The target is a ubiquinol-cytochrome C chaperone from Sphingomonadaceae, or possibly one domain of it. Its binding site is a largely helical surface where hydrophobic side chains lie among charged ones.

Target sequence: MRSIMAMVRPRRNDSAALYAALVAEARQRGWYLDGGVPDTLDGRFSVLSTVVAIAILRLESGGEEAVRSSVSLTESFIADMDVQMREEGFSDTSLGKQVRHMVGALATKVDRWRTTIAADGSWDESVAASIERGDHATEASSTFAAESLRRLHESLGGASDAAVIAGKFR

Starting minibinder, 85 residues: LEELLEILSGLDFAKMDPDELKEILEIIKDALKEIDDSDDDDEESGELFLKYYGLLSIAKVVIRKNPKKYKDAWEELEEEEEEEE

In silico complex, binder last:
Amino acid sequence: MRSIMAMVRPRRNDSAALYAALVAEARQRGWYLDGGVPDTLDGRFSVLSTVVAIAILRLESGGEEAVRSSVSLTESFIADMDVQMREEGFSDTSLGKQVRHMVGALATKVDRWRTTIAADGSWDESVAASIERGDHATEASSTFAAESLRRLHESLGGASDAAVIAGKFR
Amino acid sequence: LEELLEILSGLDFAKMDPDELKEILEIIKDALKEIDDSDDDDEESGELFLKYYGLLSIAKVVIRKNPKKYKDAWEELEEEEEEEE
Repeated sequence: MRSIMAMVRPRRNDSAALYAALVAEARQRGWYLDGGVPDTLDGRFSVLSTVVAIAILRLESGGEEAVRSSVSLTESFIADMDVQMREEGFSDTSLGKQVRHMVGALATKVDRWRTTIAADGSWDESVAASIERGDHATEASSTFAAESLRRLHESLGGASDAAVIAGKFR
Repeated sequence: LEELLEILSGLDFAKMDPDELKEILEIIKDALKEIDDSDDDDEESGELFLKYYGLLSIAKVVIRKNPKKYKDAWEELEEEEEEEE
């Protein structure tokens, strides 16, 4: 009898290339230089989680494979954040509760950006709620962040499901 | 809960009739609540929660893509989101 585990698990990680591309986007220096985001753990997390949330929404709008990939992307994000917290020595909360809290935080961002993207208006409020702002952030910083997210959204929307999954949406 | 996860993971939610999908949605929510209410806070419980959350996400996408077919489930989803805020 073949192992049921082998039948359930995918042979490849369909989200690995996409997640790497999203991490690369969140690491662009513009966020921290022009976007007014503090280059701290919290600032970097706020950018990455928001970029991931927008990608999840793009995948959810796609076909069956894209929808399954959105779940894999969530898992990749949570796993990566869990590893980073362990390496920093943050063990004050249990690992299971940490995962549940991060999933809830991501879910809240996905819901916010679903509404924002569907609306015919400015993204400024959602950027303010989603992306951390440092002491030296300016009015131009909010515009930069909103424009950067809008470009990401447009790039994801202009690519096929397969291209998005492969991390080839620029 | 692991056996239930395997059963649910094998289902094609988009092919279910409205009453079936509504029941499946409630089963997933109950599992998430059971995991959240348990005293087990280890890595395995976190992974189990994440897997059920993935199933919930897929079910919601199916409902959102065809709100006329899944009208009752769609209305409950909207009510829950309003109450959470």

All structures and outcomes here are computed predictions, with no affinity measurements behind them. Each design was made from, and compared with, the best one so far, called the parent.

## Design 1

R64Y ranked worse. Arg64, on the binder's third helix, had rested against target Arg114 despite their shared charge. Tyrosine kept the contact and removed the charge pairing, so the contacts did not explain the loss.

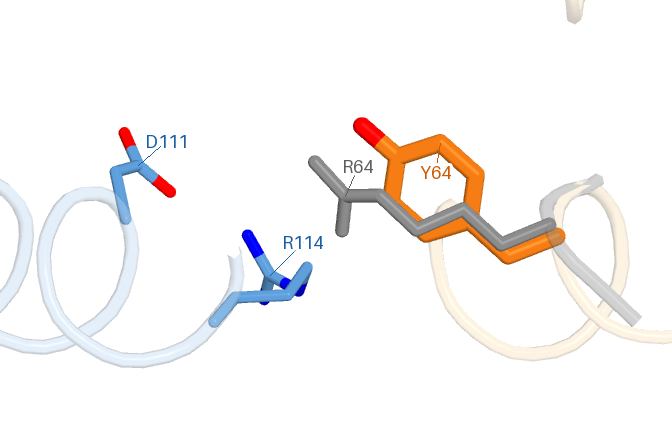
R64Y near target Asp111 and Arg114, with the old side chain gray, the new one orange and target residues blue. Here and below, any dashes link polar atoms that lie close in one sampled model; the description keeps to bonds found in a majority of the models.

## Design 2

With D42S, F49Y and E81H, predicted affinity rose, giving a new parent. In the fourth helix, Glu81 had sat near the similarly acidic target Asp111; histidine leaned on that residue and hydrogen-bonded to target Thr115. Tyr49 kept phenylalanine's contacts with target Arg100 and Val103, and loop position 42 still grazed target Gly96. Binder Asp41 lost its backbone hydrogen bond to target Ser94. Relief of repulsion at 81 was a plausible cause, though no swap was isolated.

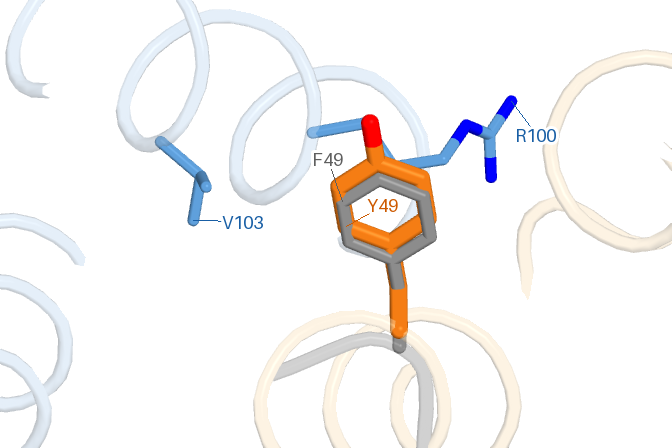
F49Y beside target Arg100 and Val103.

## Design 3

E85Q was predicted to be beneficial and was carried forward. Neither side chain at the binder's C-terminus touched the target consistently, leaving the gain unexplained by contacts. Shedding negative charge in the region of target Asp111 may have helped.

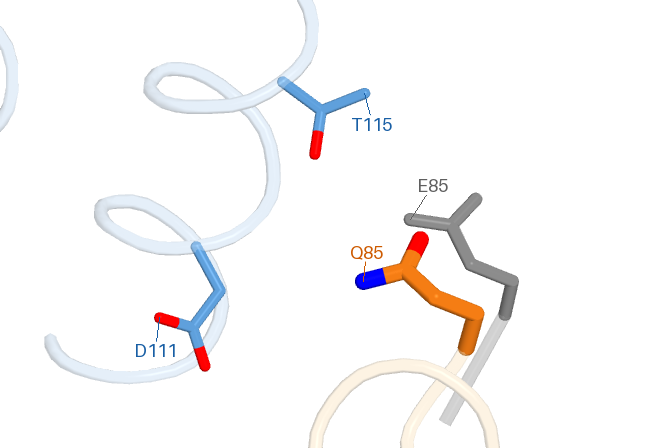
E85Q with target Asp111 and Thr115.

## Design 4

The modelled interface deteriorated with L5Y, D41E, E43Q and G46R. Replacing the tiny Gly46 with arginine added a salt bridge to target Asp82 and contact with Leu95, Gly96 and Val99, but brought a positive charge near target Arg86. Gln43 gave up glutamate's salt bridge to that arginine. Loop residue 41 rearranged its contacts around target Gly96, while position 5 stayed off the interface. The binder moved, and its Leu50 and Lys51 both lost target Glu75, which may have outweighed the additions.

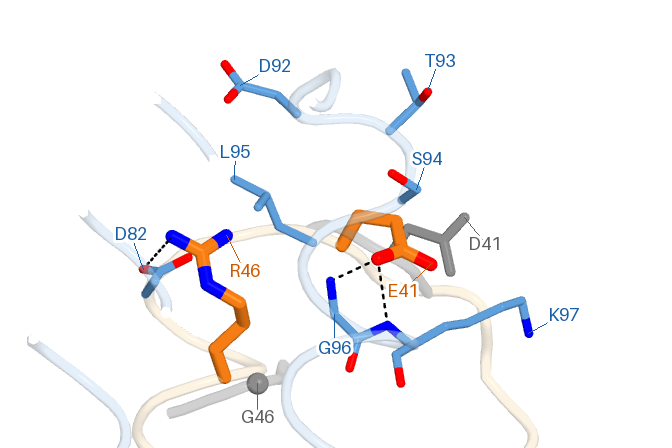
D41E and G46R with target Asp82 and the stretch from Asp92 to Lys97.

## Design 5

D36N, D39E and E44W were together predicted to be neutral, and the parent stayed. In the second helix, Asn36 traded aspartate's salt bridge with target Arg100 for a hydrogen bond. Positions 39 and 44 had no lasting partner before or after.

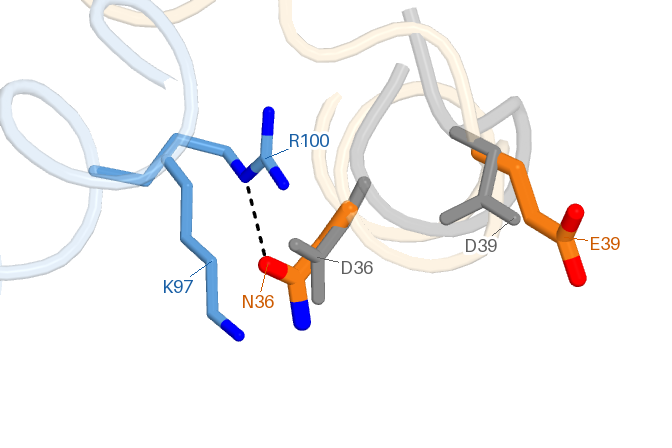
D36N and D39E with target Lys97 and Arg100.

## Design 6

E6R, D41E, E47I and E84L left the ranking about the same. Glu41 hydrogen-bonded to target Ser94 and kept the backbone bond to Gly96, but lost contact with Leu95 and Lys97. Ile47 reached target Met7, Arg6 lost a faint contact with the target's N-terminus, and Leu84 removed an acid near target Asp111. These changes were either minor or offsetting, and none was kept.

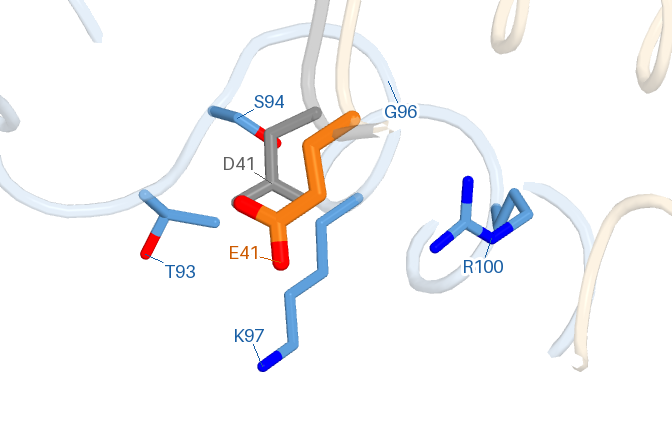
D41E with target Ser94, Gly96, Lys97 and Arg100.

## Design 7

Predicted affinity fell with L5Q. Neither residue at this first-helix position engaged the target, so any effect was probably indirect, perhaps through the binder's own packing. Binder Ser9 gained a backbone hydrogen bond to target Arg68 and binder Phe13 met target Glu64 and Val67, while binder Lys65 lost target Ser61.

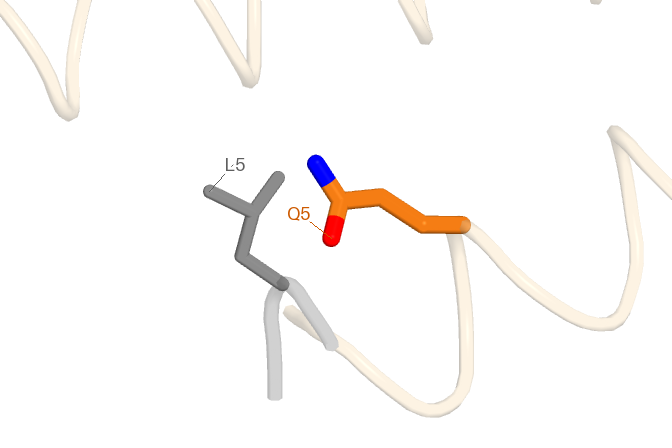
L5Q, with the old binder laid onto the new pose and no target residue close enough to draw.

## Design 8

D41N alone made no appreciable difference to predicted affinity and was not adopted. Asparagine kept the backbone bond to target Gly96 and the contact with Lys97, dropped Ser94 and Leu95, and hydrogen-bonded to Arg100. A negative charge appeared unnecessary here.

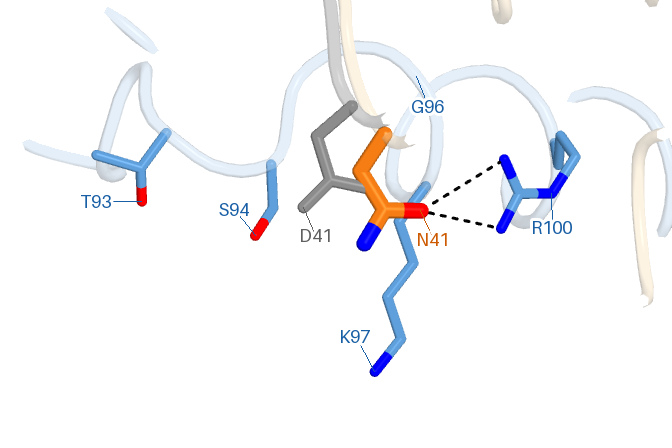
D41N with target Gly96, Lys97 and Arg100.

## Design 9

Combining D41N with S57M, V61A and E84S improved the modelled interface, and this design became the parent. Ser57 had made no stable contact, whereas methionine's long, nonpolar side chain lay across target Ser70, Val71 and Thr74. One turn along the third helix, Ala61 kept valine's contact with target Val67 but let go of Glu60. Ser84 removed an acid near target Asp111, and Asn41 behaved as before. Binder Ile58 also reached target Val67, and binder Gln85 hydrogen-bonded to target Thr115. Since D41N alone had been neutral, the gain likely involved the other swaps, whose shares could not be separated.

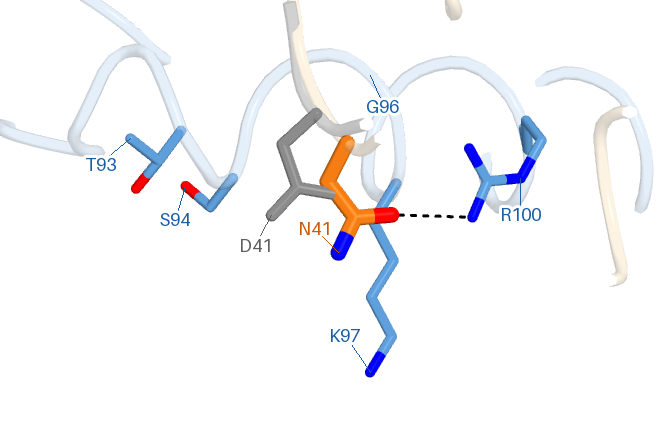
D41N with target Ser94, Gly96, Lys97 and Arg100.

## Design 10

S42D, K51H, I58L and A61L ranked far worse. His51 abandoned lysine's salt bridge with target Glu75 and hydrogen-bonded to target Arg9. Leu58 kept target Val71 but exchanged Val67 for Val8, and the bulkier Leu61 touched target Glu60 as well as Val67. Asp42 gained a backbone bond to target Gly96, while binder Gln85 lost target Thr115. The broken salt bridge and altered hydrophobic fit were both possible causes.

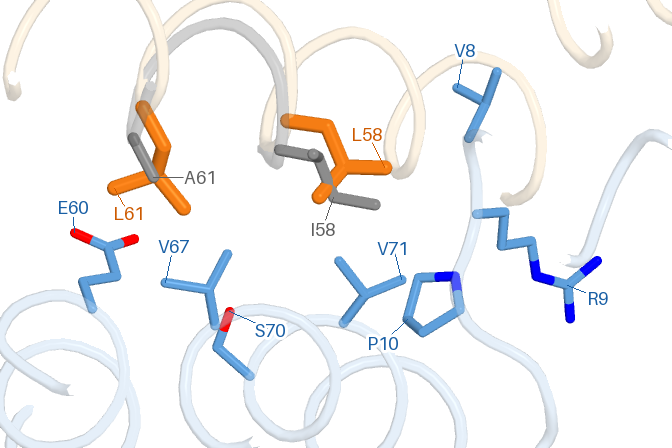
I58L and A61L with target Val8, Glu60, Val67 and Val71.

## Design 11

Predicted affinity held level with A14V, L32K and Y53H, so the parent remained. Tyr53 had spanned target Thr74, Val103 and Ala107; the smaller histidine retained only Val103. Positions 14 and 32 stayed clear of the target. New contacts from binder Asp36, Asn41 and Glu43 to target Arg100, Ser94 and Leu95, respectively, may have compensated.

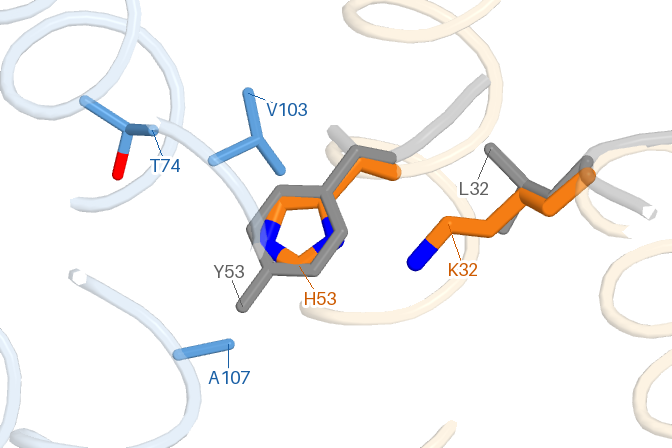
Y53H and L32K with target Thr74, Val103 and Ala107.

## Design 12

D36E, S42W, R64F and Q85E decreased predicted affinity sharply. Glu36 only brushed target Arg100, losing the salt bridge, and Trp42 lost serine's light contacts around target Gly96. Phe64 still lay against target Arg114, but Glu85 forfeited the hydrogen bond to target Thr115. The binder settled differently, breaking links from its Glu43 to target Arg86 and its Lys65 to the target Glu60 backbone. Blame could not be assigned, although designs 1 and 3 had already disfavored an aromatic at 64 and glutamate at 85.

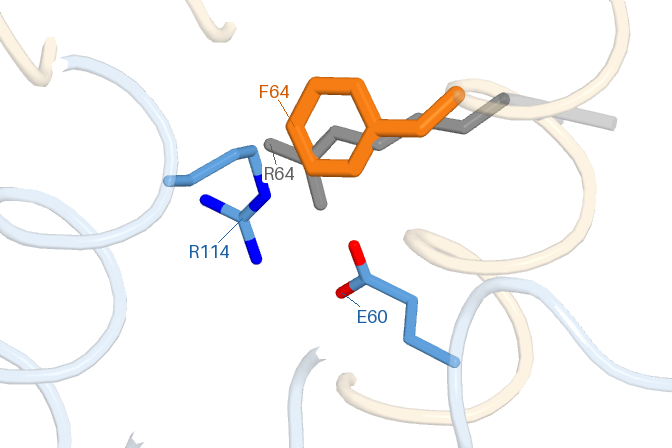
R64F with target Glu60 and Arg114.

## Design 13

D39P ranked level with the parent and was not retained. This loop position held no contact with either residue and seemed to tolerate proline's rigidity.

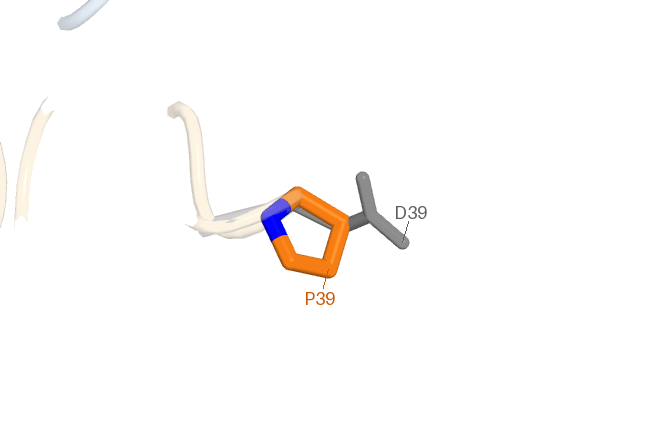
D39P, with no target residue near enough to draw.

## Design 14

On its own, D36N was predicted to be neutral. As in design 5, a hydrogen bond replaced the salt bridge to target Arg100, suggesting that an uncharged polar partner sufficed.

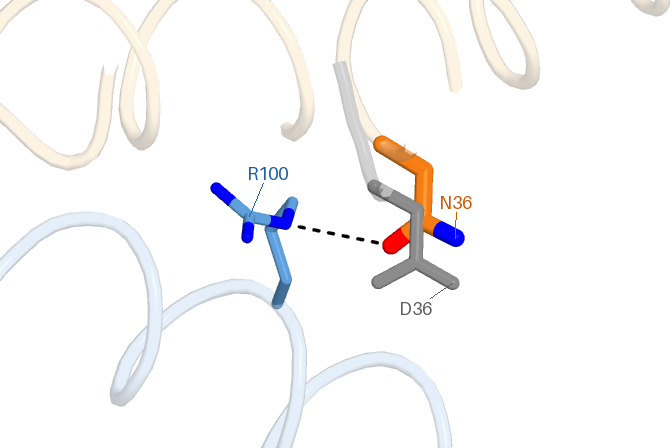
D36N beside target Arg100.

## Design 15

G10A, K33Q and D36N left predicted affinity essentially unchanged. Asn36 again hydrogen-bonded to target Arg100, and positions 10 and 33 remained outside the interface.

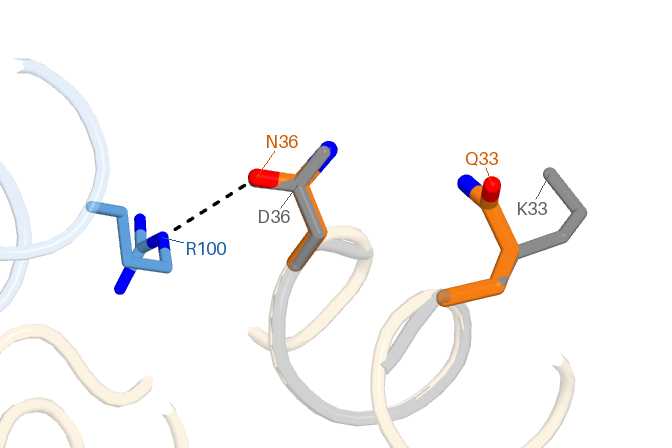
D36N and K33Q with target Arg100.

## What the predictions favor

Design 9 was the best overall and ranked far better than the start, with a confidently predicted interface. It carried D41N, D42S, F49Y, S57M, V61A, E81H, E84S and E85Q.

Final sequence: LEELLEILSGLDFAKMDPDELKEILEIIKDALKEIDDSDDNSEESGELYLKYYGLLMIAKAVIRKNPKKYKDAWEELEEEHEESQ

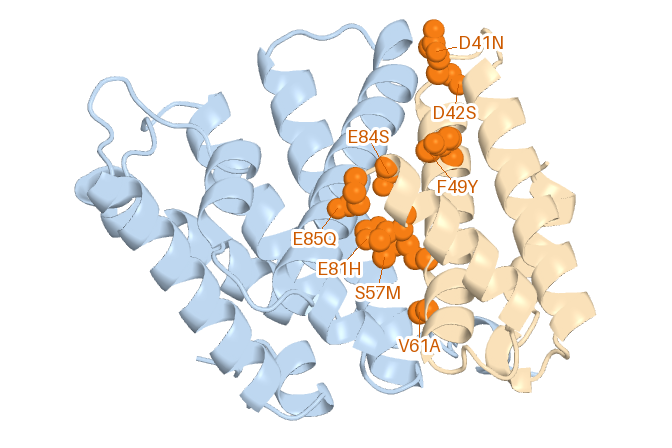
The final complex, with the target pale blue, the binder pale orange and side chains differing from the start as orange spheres.

The binder's third helix carried most of the modelled interface. The predictions favor aromatics at 49 and 53 against target Val103, leucine at 50 against Ile78, and Met57, Ile58 and a small residue at 61 over the target's Val67 to Thr74 patch, although much of this was never tested singly.

Around that core, they favor binder Lys51 paired with target Glu75, Glu43 with Arg86, and Lys65 with the Glu60 and Gly62 backbone. Aspartate or asparagine served at both 36 and 41, facing target Arg100 and Gly96. Near target Asp111 and Thr115, uncharged polar residues at binder positions 81, 84 and 85 appeared preferable to a run of glutamates.

The predictions argue against aromatics at 64 and against replacing Leu5 with glutamine, even though that position lay outside the interface. Swaps that cost the Lys51 salt bridge also warrant caution, since both designs that lost it ranked worse despite making new contacts.